User: The target is the SH2 domain of the Caenorhabditis elegans protein soem-1, and the binder is a nanobody.

Target sequence: YMEQNMNRVEAEKRLENRNLGDYLLRSRGEGSAALSLRATKGVVHIKIEWNGEKWVIGEGPLFRSISSAISFYRRHPLPIRGADHLVLKNQLKPV

Starting nanobody: DVQLQASGGGSVQAGGSLRLSCVASQNLDVFYAMGWYRQVPGSQRERVALIAGSRIDYAGSVEGRFTISRDNAKNSIYLQMNNLKPEDSAVYYCRAIDEDDYWGQGTQVTVSS

Structure prediction before any mutation:
Amino acid sequence: YMEQNMNRVEAEKRLENRNLGDYLLRSRGEGSAALSLRATKGVVHIKIEWNGEKWVIGEGPLFRSISSAISFYRRHPLPIRGADHLVLKNQLKPV
Amino acid sequence: DVQLQASGGGSVQAGGSLRLSCVASQNLDVFYAMGWYRQVPGSQRERVALIAGSRIDYAGSVEGRFTISRDNAKNSIYLQMNNLKPEDSAVYYCRAIDEDDYWGQGTQVTVSS
């Protein structure tokens, strides 16, 4: 599931009391999205982009779909300092 | 809003050294990547060095001569440039990345033969 009309401020509010690794996905239009994630020092935001052939989250590997990328980061640490050793946990669903 | 202020550029003879600094307006831990790029007039901006998580990448042309580093307490990244060559002359920009890209204003580096 991907939030269609959520900005980063709203994402931060949704995640501020969630557990480490809880996340949501936000649409940013035109083959672009964001992963918002509860990390140790607050909420971090990571771009998700279509490169014309595959998807990438941040500066990581390429994936055929956003779902494949999410599954990968449920098993592998995210490459950001504020989320070192964190994997993705529960996705927040619409209220 | 994120602001980046780059400084430390200047003129130096070939073989010399310079240290660039980039100060962010906020804590660096919110960015998944930060780095230095450079641009010569008429060309596209090229990556020089990037910190992404625990990974550090350098352009092949600067590897062994340039070192990127980070000081979270000062909200700063640095580029130590040693053994400078005329080919390193460019405007150097710092970059920070979250769901958006943030760029500093740039600092000119000029290396004379």
């Amino acid at each position: 599931y991907m939030e269609q009309n959520m900005n980063r401020v709203e994402a931060e509010k949704r995640l501020e009391n969630r557990n480490l690794g809880d996340y949501l996905l936000r649409s940013r239009g035109e083959g672009s999205a964001a992963l918002s994630l509860r990390a140790t020092k607050g909420v971090v935001h990571i771009k998700i982009e279509w490169n014309g052939e595959k998807w990438v989250i941040g500066e990581g590997p390429l994936f055929r779909s956003i779902s494949s990328a999410i599954s990968f980061y449920r098993r592998h640490p995210l490459p950001i300092r504020g989320a070192d050793h964190l994997v993705l946990k529960n996705q927040l669903k619409p209220v | 809003d994120v602001q980046l202020q780059a400084s430390g550029g200047g003129s130096v003879q070939a073989g010399g050294s310079l240290r660039l600094s980039c100060v962010a307006s906020q804590n660096l831990d919110v960015f998944y990547a930060m780095g230095w790029y450079r641009q010569v007039p008429g060309s596209q901006r090229e990556r020089v060095a990037l910190i992404a998580g625990s990974r550090i990448d350098y352009a092949g042309s600067v590897e062994g001569r340039f070192t990127i580093s980070r000081d979270n307490a000062k909200n700063s990244i640095y580029l130590q440039m040693n053994n400078l060559k005329p080919e390193d002359s460019a405007v150097y920009y710092c970059r920070a990345i979250d769901e958006d890209d943030y760029w500093g204003q740039g600092t000119q580096v000029t290396v004379s033969s």

How does this design sit on the target?

Advisor: All structures and binding outcomes here come from computer models, with nothing measured. Numbering runs sequentially along each chain, without an antibody scheme.

The nanobody's acidic CDR3 faces a basic surface. Its Glu99 forms salt bridges with the target's helical Arg8 and strand residues Arg26 and Arg28, and pairs backbones with His45. Alongside, the binder's Asp98, Asp100 and Asp101 pair with Arg8, Arg28 and Lys47, respectively. In CDR1, Asp29 pairs with the target's Lys41 and Arg81, while Tyr32 rests against Ile46, Lys47 and nearby loops. Leu50 of CDR2 lies against the target's loop residue Glu59.

User: What do Ile97Val and Glu99Leu do to the nanobody's CDR3?

Advisor: The modelled interface deteriorates sharply, and the mutant has no reliable placement. Ile97 only grazes the target, whereas leucine at 99 cannot keep the salt bridges to the arginine cluster. That loss is the likelier cause, though the replacements are not separated.

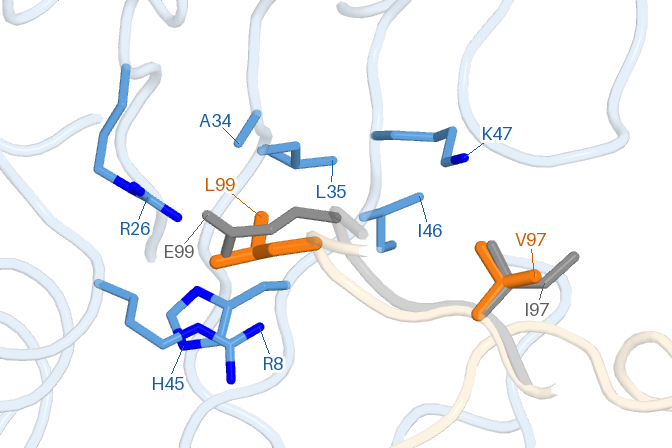
Glu99Leu and Ile97Val overlaid on the earlier pose near target Arg8, Arg26 and His45, with old side chains gray, new ones orange and target residues blue. The close-ups each come from a single predicted structure, whose polar contacts are dashed; the text follows the consensus of the predictions, so the two can differ.

User: And Asp101Tyr, in the same loop?

Advisor: The modelled interface deteriorates, leaving the pose uncertain. A bulky neutral ring replaces the salt bridge to the target's Lys47, so either size or lost charge could matter.

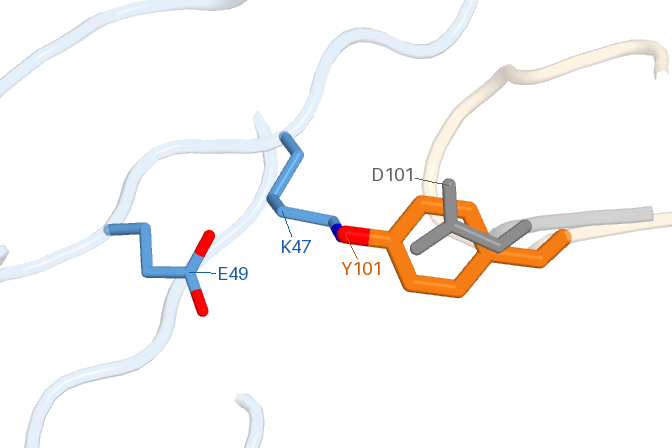
Asp101Tyr with target Lys47 and Glu49.

User: What about Leu50Asn with Glu99Tyr?

Advisor: This mutant's modelled interface deteriorates badly, with no dependable pose. Asparagine offers less nonpolar surface to the target's Glu59, and tyrosine brings no negative charge to the arginines. Suspicion again falls on losing Glu99, but the starting design stays ahead whichever is responsible.

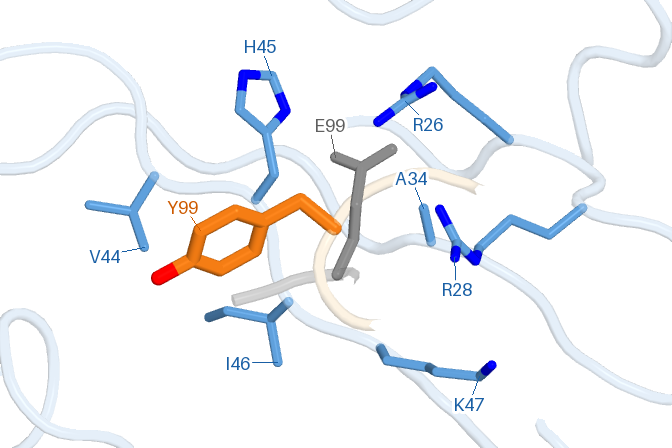
Glu99Tyr with target Arg26, Arg28 and His45.

User: How do Val30Arg in CDR1 and Leu50Tyr in CDR2 fare?

Advisor: The modelled interface improves, and both are carried forward. Tyr50 keeps the packing against the target's Glu59 and adds a hydrogen bond to it. The binder's Asp98 gains a backbone hydrogen bond with Lys47, although Glu99 loses its Arg28 salt bridge. Val30 only brushed the target's Val44, and Arg30 sits near the like-charged Arg8, which hardly explains a gain. Neither replacement can take the credit alone.

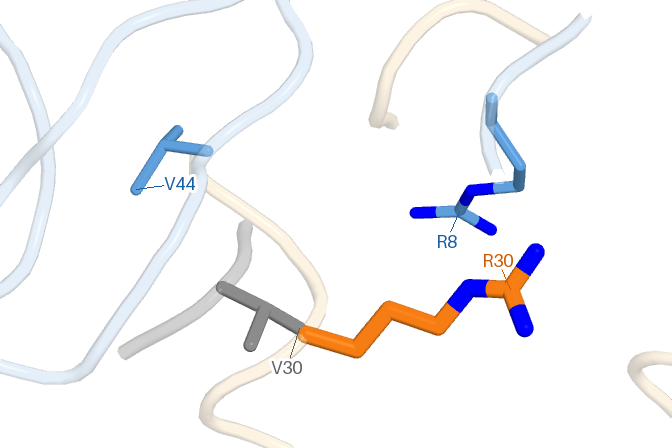
Val30Arg with target Arg8 and Val44.

User: What happens with Tyr50Arg?

Advisor: The modelled interface is essentially unchanged, so Tyr50 stays. Arginine still lies against the target's Glu59 and trades the hydrogen bond for a salt bridge. Apparently, complementary charge adds little here.

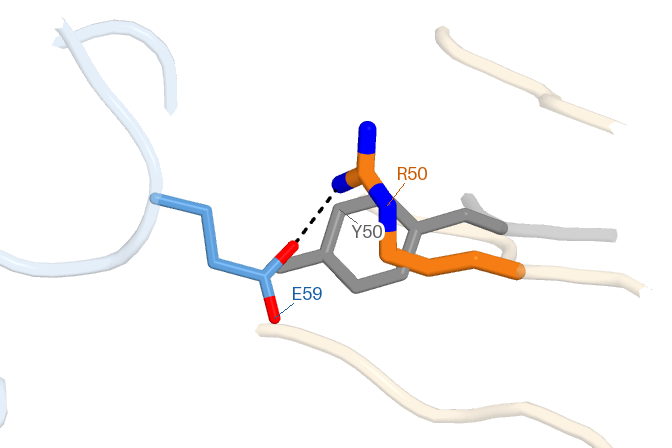
Tyr50Arg with target Glu59.

User: And Asp29Ser together with Ile97Phe?

Advisor: The modelled interface deteriorates steeply, and no convincing pose emerges. Serine gives up the salt bridge to the target's Arg81, while phenylalanine adds bulk where Ile97 just skimmed Lys47. Either could be at fault.

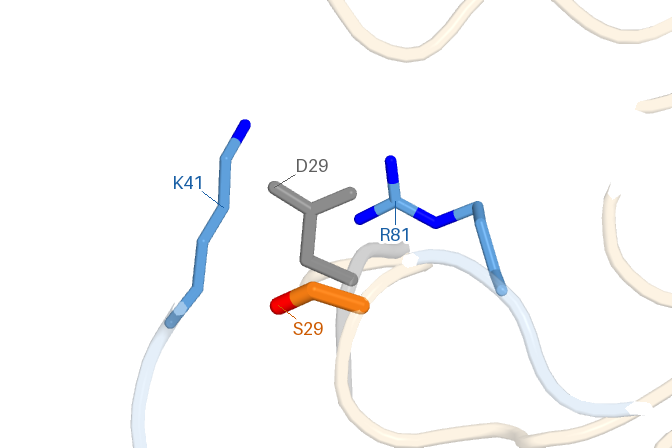
Asp29Ser with target Lys41 and Arg81.

User: What comes of Asp57Glu in CDR2, with Asp101Ser and Tyr102Val in CDR3?

Advisor: Together they improve the modelled interface, giving a new best design so far. Asp57 sat near the target's Glu59, and Asp101 near Glu49, so relief of repulsion may outweigh the lost Lys47 salt bridge. Ser101 only grazes that lysine, while Glu57 and Val102, like Tyr102 before, make no lasting contact. The binder's Tyr32 gains packing against His45 and hydrogen bonds to the backbones of Lys47 and Arg81, though some contacts elsewhere disappear. The individual contributions remain unresolved.

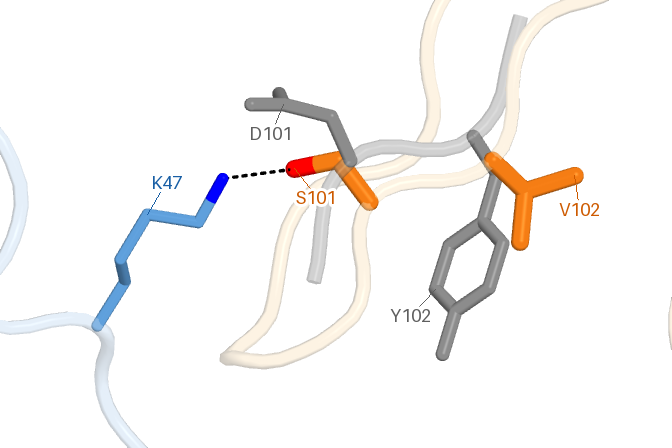
Asp101Ser and Tyr102Val with target Lys47.

User: How about Gly53Thr and Arg55Glu, both in CDR2?

Advisor: There is a large deterioration in the modelled interface. Thr53 reaches the target's Arg81 and Asp84, which glycine hardly did. But Arg55 had hydrogen-bonded to the Glu59 backbone and rested on Pro79, and Glu55 holds neither. The binder's Tyr32 also loses its His45 packing and Arg81 backbone bond. New contacts at one position can evidently come with losses around it.

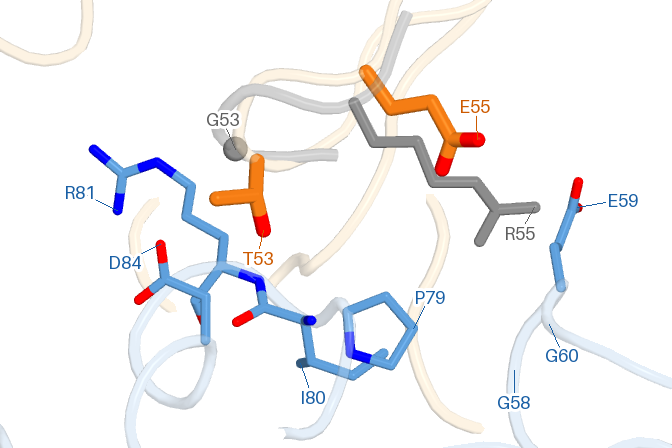
Gly53Thr and Arg55Glu with target Glu59, Pro79, Arg81 and Asp84.

User: What do Tyr50Thr, Ile97Val and Ser101Gly do?

Advisor: The modelled interface deteriorates. None of these smaller residues keeps steady contact with the target. Tyr50 had the most to lose, lying against Glu59 and hydrogen-bonding to the Gly58 backbone, so threonine may be too short. The binder's framework Arg47 also loses a salt bridge to Glu59.

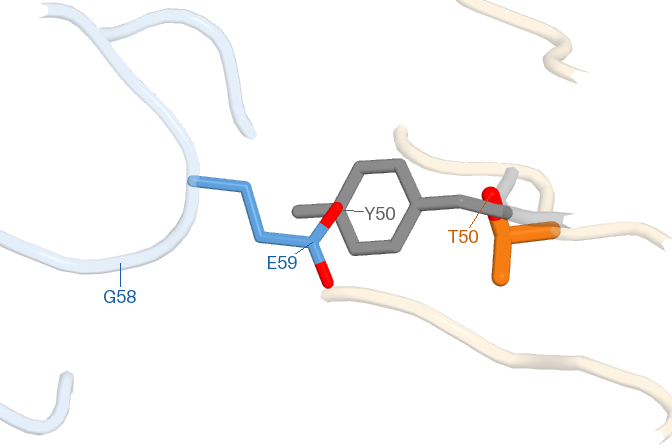
Tyr50Thr with target Gly58 and Glu59.

User: And Arg30Asp, Gly53Gln and Ser101Glu?

Advisor: With these the modelled interface deteriorates severely, and the pose is unresolved. Asp30 might seem a better neighbour for the target's Arg8, but it arrives with larger side chains at 53 and 101, which only brushed Arg81 and Lys47. Its own effect cannot be read.

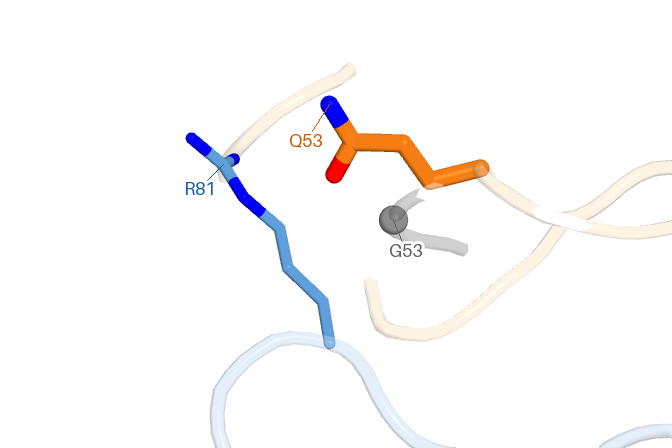
Gly53Gln with target Arg81.

User: What does Tyr50Phe do by itself?

Advisor: It improves the modelled interface and joins the best design so far. Removing the hydroxyl sacrifices the hydrogen bond to the target's Gly58 backbone, but the ring still rests against Glu59. The binder's Arg55 gains a hydrogen bond to the Pro79 backbone. This suggests that packing matters more than polar bonding at position 50.

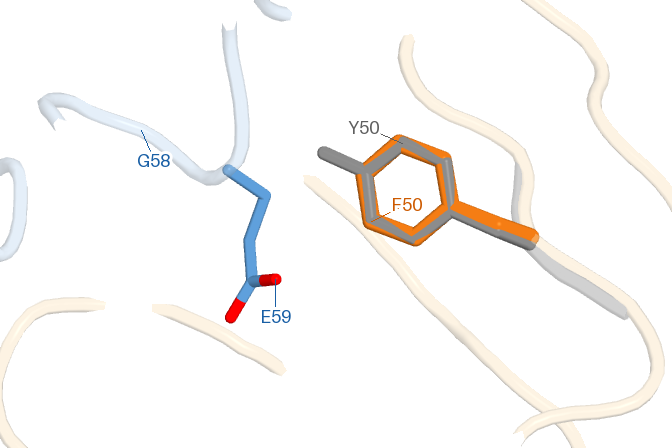
Tyr50Phe with target Gly58 and Glu59.

User: And Ser101Glu alone?

Advisor: The modelled interface deteriorates greatly, with no trustworthy pose. Ser101 hydrogen-bonds to the target's Lys47 in the best design so far, and glutamate looks like a natural partner for lysine. Its extra length, or its charge near the target's Glu49, may interfere, though the contacts cannot confirm this.

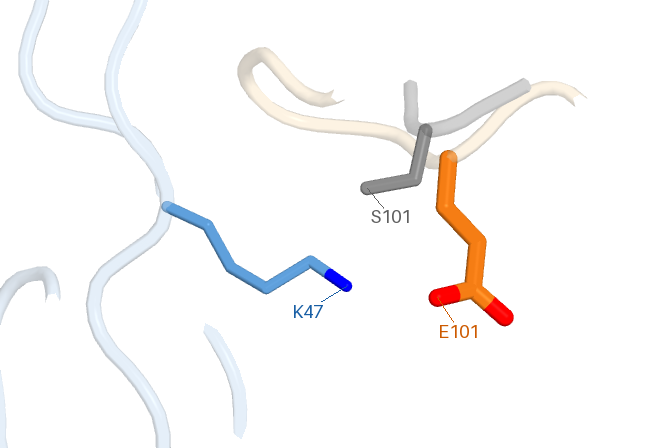
Ser101Glu with target Lys47.

User: What about Asp29Leu, Arg30Tyr and Glu99His?

Advisor: Here the modelled interface deteriorates heavily, and the binder finds no settled position. The mutant removes both the acid that pairs with the target's Arg81 and the one that engages Arg8, Arg26 and Arg28. Mostly neutral histidine is a poor substitute for the latter. Any benefit from removing Arg30's charge near Arg8 is hidden.

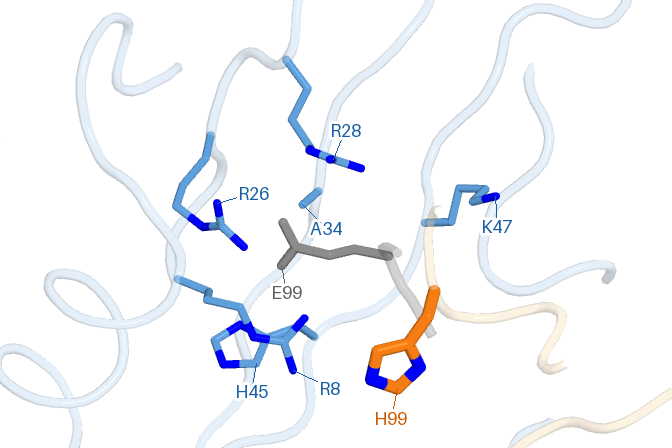
Glu99His overlaid on the earlier pose, with target Arg8, Arg26, Arg28 and His45.

User: What if Ser101Glu comes with Ile97Thr?

Advisor: The modelled interface deteriorates, though less than with Ser101Glu alone. Thr97 hydrogen-bonds to the target's Glu59, where isoleucine had no steady contact, and Glu101 forms a salt bridge with Lys47. Threonine thus seems to soften the damage. However, the binder's Tyr32 and Glu99 lose packing against Val44 and Ala34, respectively, and neither replacement is kept.

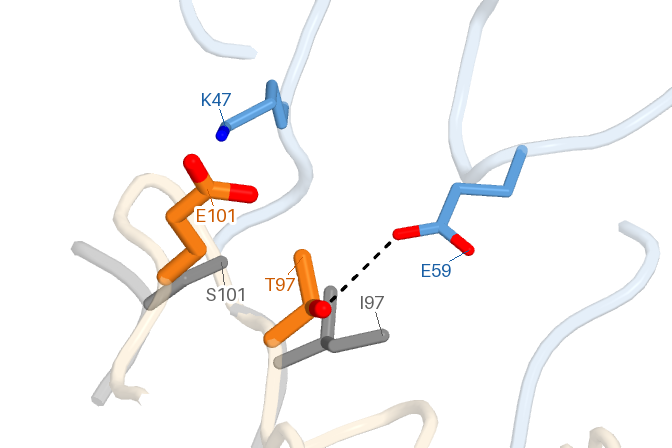
Ser101Glu and Ile97Thr with target Lys47 and Glu59.

User: How do Asp29Asn and Arg55Lys fare?

Advisor: Conservative as they look, the modelled interface deteriorates drastically. Asn29 reduces the salt bridge with the target's Arg81 to a hydrogen bond. Lys55 keeps the positive charge but loses the Pro79 packing and the bonds to the Glu59 and Pro79 backbones, perhaps because it lacks arginine's broad hydrogen-bonding group. The binder's Arg95 also loses a salt bridge to Glu59. The blame cannot be divided between the replacements.

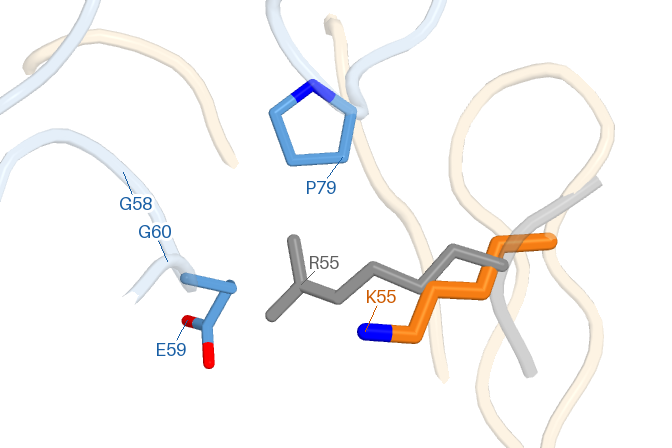
Arg55Lys with target Gly58, Glu59, Gly60 and Pro79.

User: And Phe50Leu with Ser54Asn in CDR2?

Advisor: The modelled interface improves, and both are kept. Leu50 lies against the target's Glu59 as phenylalanine did, and Asn54, like serine, only skims Asp84. The binder's Ile97 now packs against Glu59 too, while Ser101 loses its Lys47 hydrogen bond. A subtle repacking may help, but the contacts do not single out either replacement.

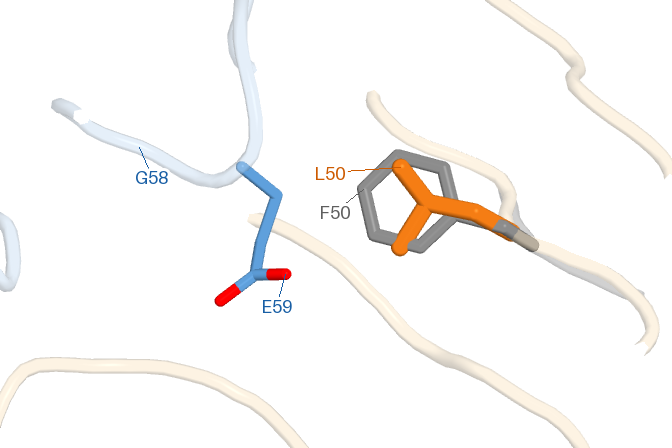
Phe50Leu with target Gly58 and Glu59.

User: Which design is best overall?

Advisor: That mutant is, with a confidently modelled interface far better than the starting one. It carries Val30Arg, Ser54Asn, Asp57Glu, Asp101Ser and Tyr102Val, with position 50 back at leucine.

Final nanobody: DVQLQASGGGSVQAGGSLRLSCVASQNLDRFYAMGWYRQVPGSQRERVALIAGNRIEYAGSVEGRFTISRDNAKNSIYLQMNNLKPEDSAVYYCRAIDEDSVWGQGTQVTVSS

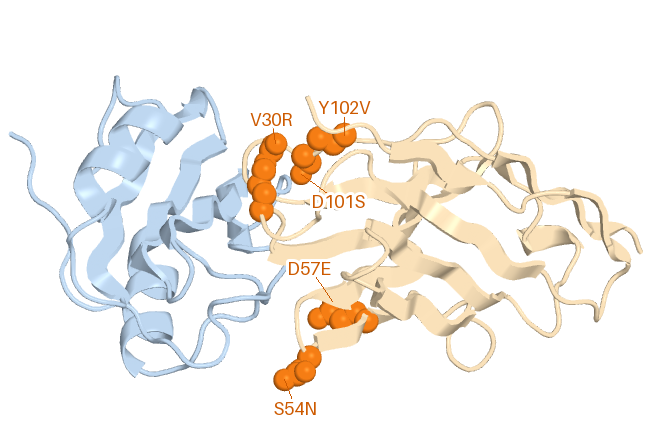
The final complex, with the target pale blue, the binder pale orange and side chains that differ from the start as orange spheres.

User: So what does this target want from a binder?

Advisor: The predictions favor an acidic CDR3 against the target's Arg8, Arg26 and Arg28, centred on Glu99 and flanked by Asp98 and Asp100. They also favor Asp29 facing the target's Arg81, and Arg55 bonding to the loop backbone at Gly58, Glu59 and Pro79. Every mutant that replaces Glu99, Asp29 or Arg55 fares far worse, although each carries other changes too. The binder's Tyr32, never replaced, spans the target's Val44 to Lys47 strand and neighbouring loops.

At binder position 50, the predictions favor a side chain large enough to pack against Glu59, such as leucine or phenylalanine, with no need for a charge or hydroxyl. At 101 they favor small, polar serine. They argue against tyrosine or glutamate there and, less certainly, against enlarging Gly53. Adding an acid simply because a target lysine is nearby can make the modelled interface worse.